Engineer: The target is a putative nuclease from Synechococcales.

Target sequence: MKEPVRLVSVGDGDTIRVIDKVGKKITIRLACIDAPETSQRRSGDWSTKTLQELISNQKLFIKTQAKDRYGRTVAEVYVNSKNINLQLVRIGAAYAYRKYLNQCDQSAYIYAEDKARQLNLGIWGIYMPNEKPWEHRQLRRK

Starting minibinder: MLSKEELEEILADPEFRDLLAKIEKLMKDDPNDKENFKTLVQFLAIAFRQFKKLAKEAQKKKKKR

A model of the two together, with the target as the first chain:
Amino acid sequence: MKEPVRLVSVGDGDTIRVIDKVGKKITIRLACIDAPETSQRRSGDWSTKTLQELISNQKLFIKTQAKDRYGRTVAEVYVNSKNINLQLVRIGAAYAYRKYLNQCDQSAYIYAEDKARQLNLGIWGIYMPNEKPWEHRQLRRK
Amino acid sequence: MLSKEELEEILADPEFRDLLAKIEKLMKDDPNDKENFKTLVQFLAIAFRQFKKLAKEAQKKKKKR
């Protein structure tokens, strides 16, 4: 059952802070995906800003799976009945987190990642140069 | 989400049109993807705009003064 929440802030490409239906501020870890690390400057920044634009000024709903060891709520996030976690994978803004797909629609997430890779979307190349972050850093040092 | 005007501006970009052509060709073999395609276009347009915005910010920082 999906529950309404209100966005407070975006932490990174797979973490947001919201206020739940009783007014409590909670941290959502987006279930079943893994976003680029902030140390991968262009891809991390792009992933985070893209998530921010997708969910800002929108009515958000969450489908909670668990609480993790750090007290974060692990959930799928929805806007207009669309699963944002899955859409991030479809556009190449996050990886499908294969180790932890068991509470998500595994075939949908894997299919989405495969298609994003085939189309070279986002982290797979098309919005980013085909240069990896470590290759970029090597060139700058010369 | 994007306004109609914002979406139309992004759709005029030749790089984005080429991307949409690839996606449409790839997705035409899946009948459940037609409604998902409309949703995907919105999300991709936002992602594409964010990429362009970051590229512009990097260019401005190179001015340095």

Analyst: Every structure and binding effect discussed here is inferred by computation, not measured.

Engineer: What does binder Ala47 to Pro, in helix 3, do?

Analyst: Predicted binding is weaker than for the starting design, which remains the running best. Ala47 rests against target Trp46 and hydrogen bonds to it through the backbone. The proline candidate has no reliable bound structure. Proline lacks a backbone NH and strains helices, so it may distort this stretch of the binder.

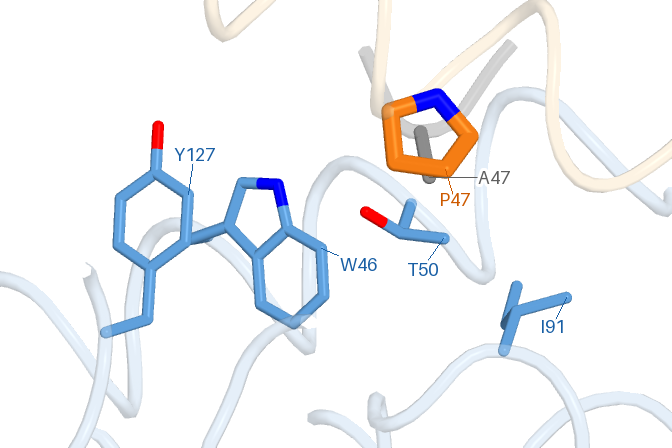
Binder Ala47 to Pro near target Trp46, Thr50, Ile91 and Tyr127, with the old side chain gray, the new one orange and target residues blue. Only one of the repeated predictions is pictured each time, with dashes for its possible hydrogen bonds; the description keeps to bonds found in a majority of the models.

Engineer: And binder Leu44 to Trp, on the same helix?

Analyst: It scores level with the running best, so leucine stays. Leu44 touches target Ile91 and Leu121. Tryptophan keeps only Ile91, while binder Gln50 picks up target Thr50. This hydrophobic patch seems to tolerate a large ring without rewarding it.

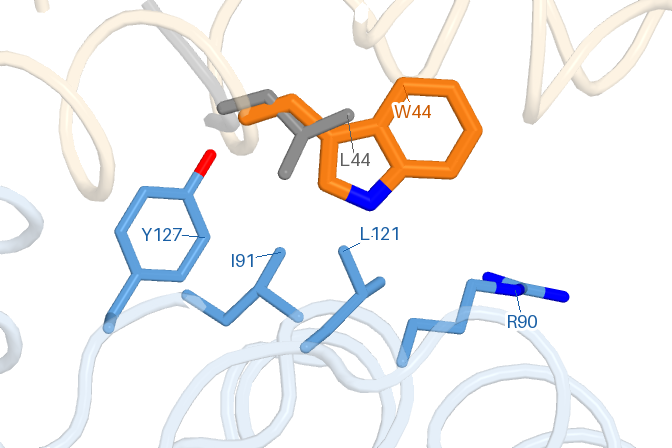
Binder Leu44 to Trp beside target Arg90, Ile91, Leu121 and Tyr127.

Engineer: How about Thr39 to Glu with Lys64 to Asn, both in binder helix 3?

Analyst: The predicted effect is neutral, and neither is kept. Glutamate preserves threonine's contact with target Lys82 and adds a salt bridge to it, perhaps repaying only the cost of pulling the charges from water. Binder position 64 has no lasting contact with the target in either form.

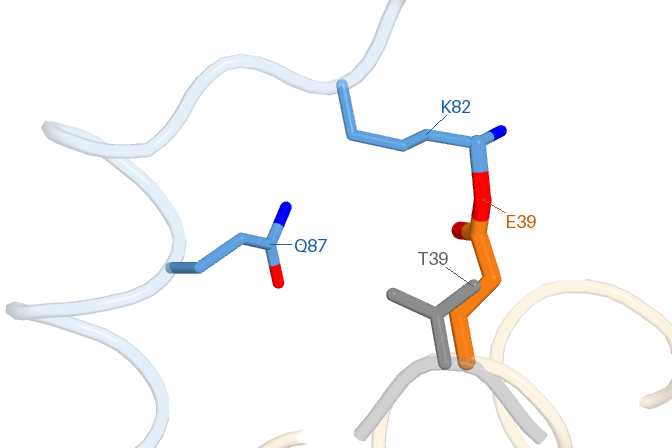
Binder Thr39 to Glu with target Lys82 and Gln87.

Engineer: What happens with binder Asn36 to Glu, in a loop, plus Gln50 to Asp in helix 3?

Analyst: The calculation disfavors the pair, and it is dropped. Originally Asn36 grazes target Arg90 and Gln50 lies against target Glu53. The candidate cannot be placed on the target with confidence. Aspartate might repel Glu53, but the two mutations' effects cannot be separated.

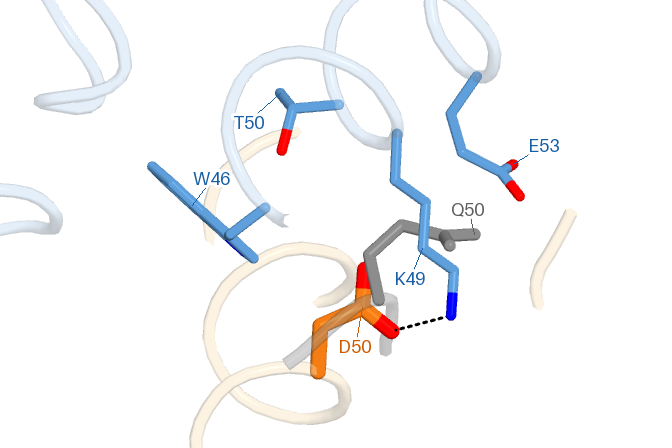
Binder Gln50 to Asp near target Trp46, Lys49, Thr50 and Glu53.

Engineer: In binder helix 2, what about Lys22 to Met with Leu26 to Gln?

Analyst: Predicted binding is about the same, so the running best stands. Lys22 leans on target Leu119, whereas methionine only brushes it and target Ile126. Gln26 keeps leucine's contact with Leu119 but loses target Lys115. Elsewhere, binder Phe43 gains target Ile91 and binder Leu19 loses target Leu121, so the shifts may offset one another.

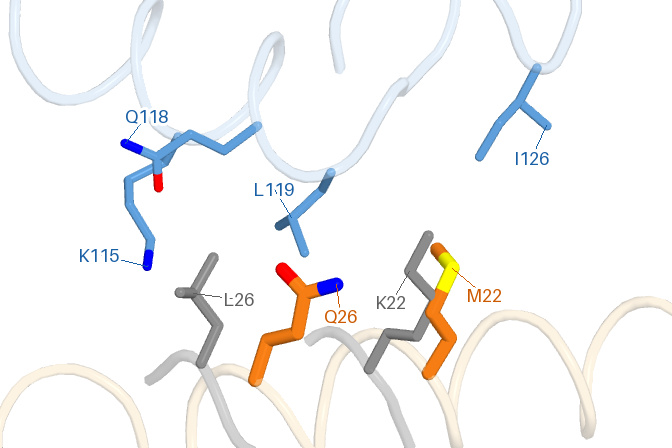
Binder Lys22 to Met and Leu26 to Gln with target Lys115, Gln118, Leu119 and Ile126.

Engineer: And binder Leu26 to Trp alone?

Analyst: It is predicted to be harmless, but brings no gain and is not kept. The ring retains target Lys115 and Leu119 and reaches target Tyr111, adding packing and a hydrogen bond. Binder Ile23 loses its contact with Leu119, which may cancel the benefit.

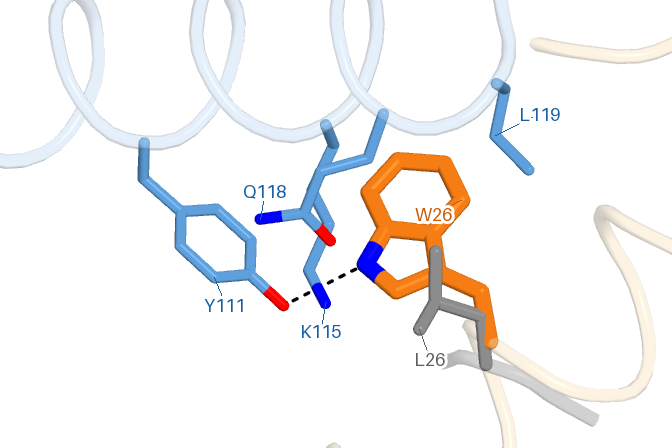
Binder Leu26 to Trp beside target Tyr111, Lys115, Gln118 and Leu119.

Engineer: What does Asp30 to Leu do, in the binder loop after helix 2?

Analyst: The calculation has no clear preference, and aspartate stays. Its hydrogen bond to target Tyr111 disappears, and leucine finds no stable partner. Binder Met27 gains target Lys115 while binder Leu44 loses target Leu121. The hydrogen bond appears dispensable here.

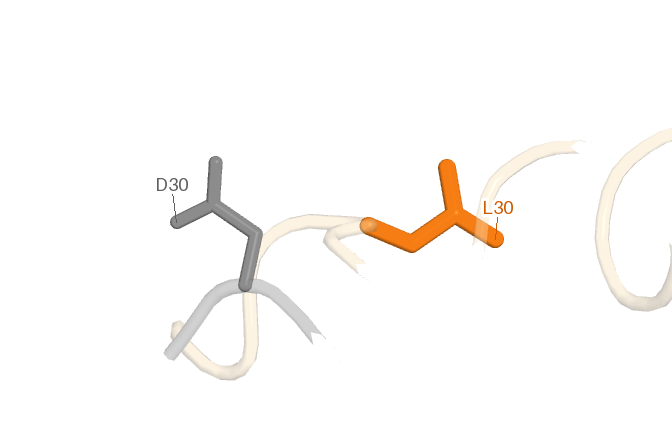
Binder Asp30 to Leu, with the old binder overlaid on the new pose and no target residue near enough to draw.

Engineer: How does binder Gln50 to Val fare?

Analyst: Predicted binding is stronger, and this candidate becomes the running best. Glutamine touches target Glu53, while valine also reaches target Trp46 and Lys49. A compact nonpolar side chain plausibly fits well against the tryptophan ring and the carbon stems of the two charged residues.

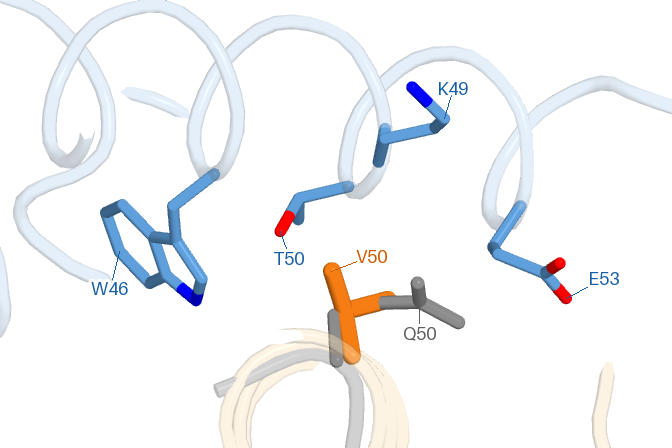
Binder Gln50 to Val among target Trp46, Lys49, Thr50 and Glu53.

Engineer: With Val50 in place, what about Ile23 to Ala in binder helix 2?

Analyst: It scores alongside the running best and is set aside. Alanine still touches target Leu119, suggesting that isoleucine's bulk is not essential. Binder Leu26 also gains target Gln118, and binder Phe51 gains target Met128.

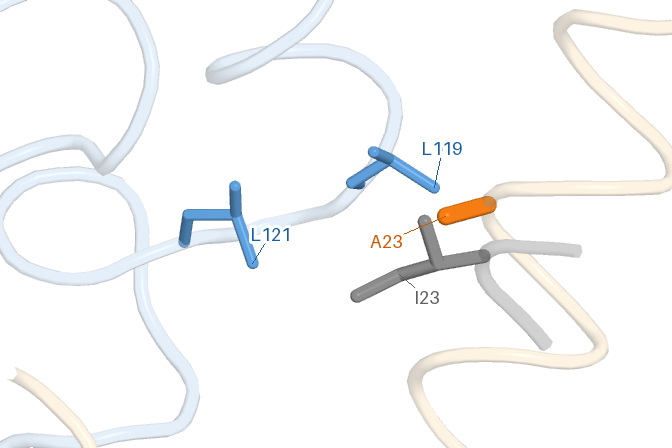
Binder Ile23 to Ala near target Leu119 and Leu121.

Engineer: And Val50 to Gln together with Phe51 to Tyr, in binder helix 3?

Analyst: The predicted effect is negative, so Val50 and Phe51 remain. Glutamine holds target Lys49 and Glu53 but gives up Trp46. Tyrosine holds target Tyr127 but gives up Ile126. The earlier single mutation suggests that losing valine contributes, while tyrosine's own effect is unresolved.

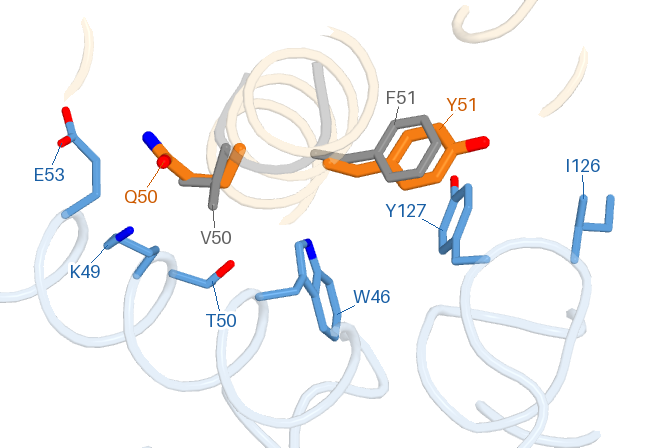
Binder Val50 to Gln and Phe51 to Tyr with target Trp46, Lys49, Glu53, Ile126 and Tyr127.

Engineer: What of binder Leu26 to Asn with Phe51 to Leu?

Analyst: Predicted binding hardly moves, and neither is carried forward. Asparagine keeps the contact with target Leu119 and adds a hydrogen bond to target Lys115. Leu51 stays against target Tyr127 and trades target Ile126 for Trp46, so a nonaromatic hydrophobic residue seems workable, at least in this pairing.

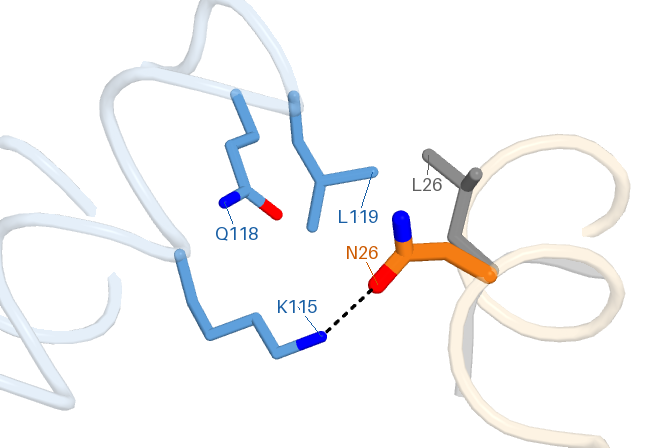
Binder Leu26 to Asn beside target Lys115, Gln118 and Leu119.

Engineer: How about binder Ile23 to Gln?

Analyst: Its predicted effect is neutral, so isoleucine stays. Glutamine also lies against target Leu119, while binder Leu54 loses target Asp45. Together with the alanine candidate, this suggests that binder position 23 is permissive about size and polarity.

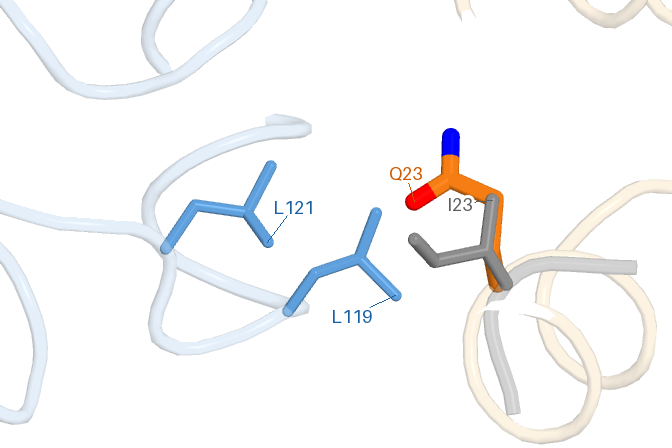
Binder Ile23 to Gln with target Leu119 and Leu121.

Engineer: And Leu54 to Gln, further along binder helix 3?

Analyst: This candidate roughly ties the running best and is not adopted. Leucine sits against target Asp45 and Trp46. Glutamine instead touches target Tyr127 and hydrogen bonds to target Asp45, Tyr127 and Arg42, including the Arg42 backbone. Those bonds may only compensate for the lost nonpolar packing and the displaced water.

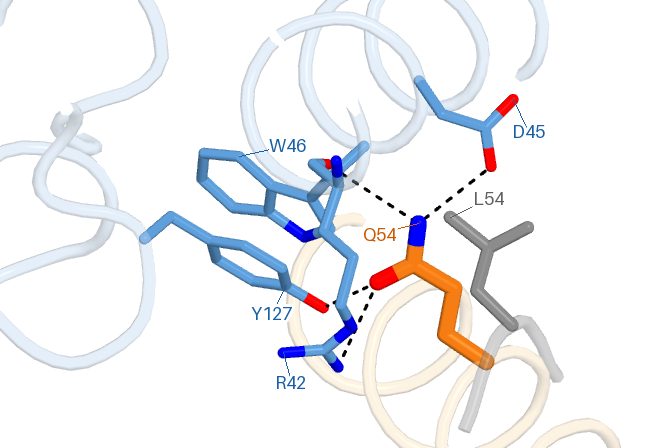
Binder Leu54 to Gln among target Arg42, Asp45, Trp46 and Tyr127.

Engineer: What does Leu26 to Pro do in binder helix 2?

Analyst: It is favored by the calculation and joins Val50 in the running best. Proline touches target Leu119 just as leucine does, so the local contact does not explain the gain. Elsewhere, binder Leu19 gains target Tyr127, and binder Phe51 gains target Met128 and Pro129. Proline may reshape helix 2 and change how the binder settles.

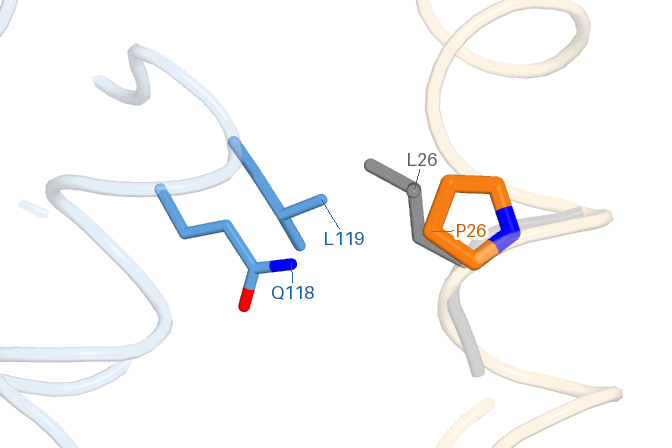
Binder Leu26 to Pro near target Gln118 and Leu119.

Engineer: What about binder Met27 to Tyr in helix 2, with Asp33 to Phe in the following loop?

Analyst: The pair scores above the running best, and both are carried forward. Tyr27 covers target Lys115 and Leu119, as methionine does. Phe33 stays against target Tyr111 but gives up aspartate's hydrogen bond to it, along with the packing and salt bridge to Lys115. Meanwhile binder Pro26 gains a backbone hydrogen bond to Lys115, binder Asp30 gains packing and a hydrogen bond with Tyr111, and binder Leu44 loses target Leu121. The rings may help seat this region, though neither mutation can be credited alone.

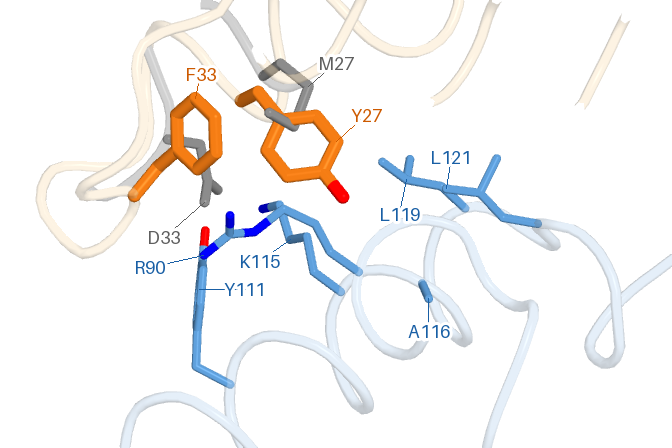
Binder Met27 to Tyr and Asp33 to Phe with target Arg90, Tyr111, Lys115 and Leu119.

Engineer: And Lys60 to Ser, toward the end of binder helix 3?

Analyst: Predicted binding is essentially unchanged, and lysine stays. Neither residue makes a persistent contact with the target, which probably explains the indifference.

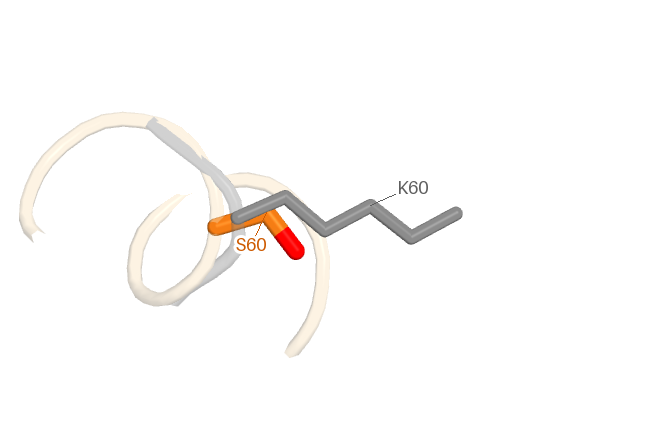
Binder Lys60 to Ser, with no target residue close enough to show.

Engineer: How does its neighbor, binder Lys61 to Phe, fare?

Analyst: It is predicted to be neither helpful nor harmful, and is left out. Like lysine, the ring has no steady partner on the target, so its hydrophobic surface apparently goes unused.

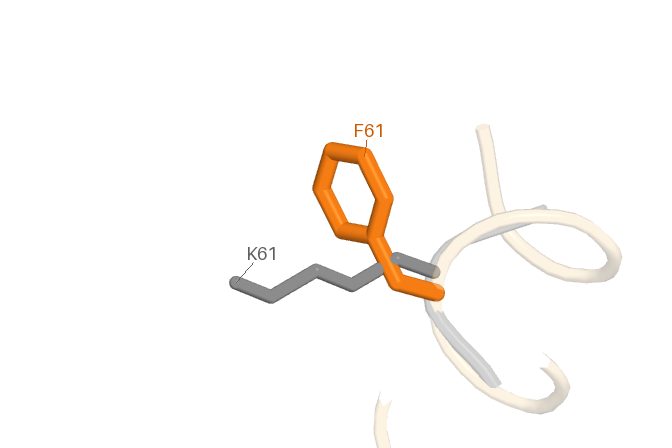
Binder Lys61 to Phe, with no target residue within drawing range.

Engineer: What about Asp30 to Val in the binder loop?

Analyst: It scores about even with the running best, so aspartate is retained. Valine still touches target Tyr111 but loses the hydrogen bond to it and the salt bridge to target Lys115. Binder Asp29 takes up a bridge to Lys115, and binder Leu44 regains target Leu121. Binder Asn32 and Phe33 lose Tyr111, and binder Glu35 loses its bridge to target Lys82. The loop seems able to exchange contacts at little cost.

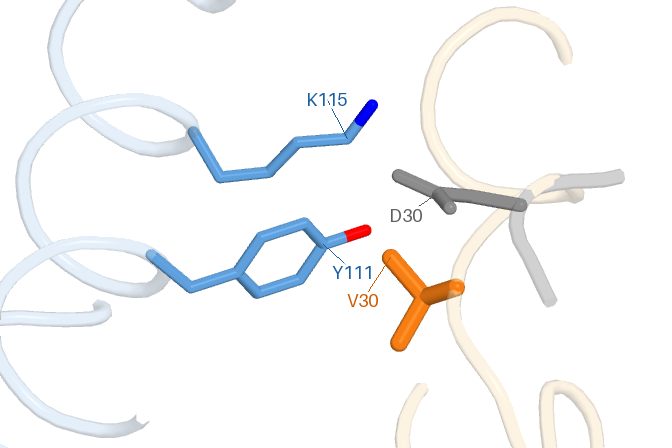
Binder Asp30 to Val beside target Tyr111 and Lys115.

Engineer: Which design comes out best overall?

Analyst: The one carrying binder Leu26 to Pro, Met27 to Tyr, Asp33 to Phe and Gln50 to Val. Its predicted binding is far stronger than the starting design's, and its interface is modelled with confidence.

Final sequence: MLSKEELEEILADPEFRDLLAKIEKPYKDDPNFKENFKTLVQFLAIAFRVFKKLAKEAQKKKKKR

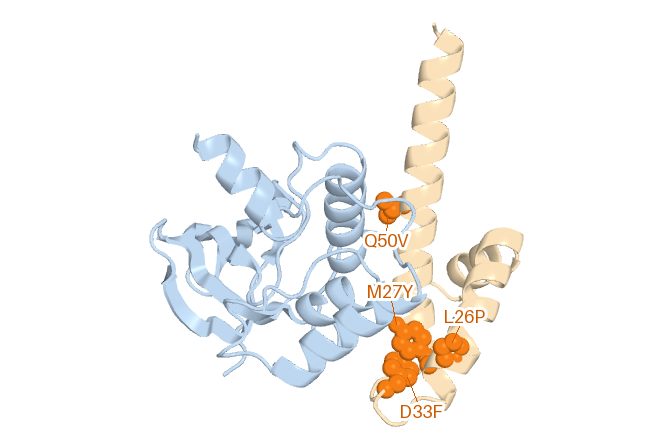
The whole final complex, with the target pale blue, the binder pale orange and side chains that differ from the start as orange spheres.

Engineer: So what does this target want from a binder?

Analyst: The predictions favor a nonpolar face on binder helix 3. Binder Phe43 lies against target Leu54, Lys82, Ile84 and Gln87, binder Leu44 against target Ile91, and binder Ile46 against target Glu53 and Leu54. Binder Ala47, Val50 and Leu54 gather around target Trp46, with binder Phe51 on target Tyr127. The clearest preference on this face is for compact, nonpolar valine over glutamine at position 50. At the edges, binder Arg49 and Lys53 pair with target Glu53, and binder Glu35 with target Lys82 and Arg90, although no candidate tests those charges directly.

A second patch, target Tyr111, Lys115 and Leu119, meets binder helix 2 and the following loop. There the calculation favors proline at binder position 26 and the combination of Tyr27 and Phe33, while positions 23 and 30 tolerate varied side chains.

The predictions argue against proline at binder position 47, Glu36 combined with Asp50, and Gln50 combined with Tyr51. Extra hydrogen bonds or salt bridges do not reliably strengthen predicted binding, and the mutations tried near the binder's C-terminus, away from the interface, bring no computed gain.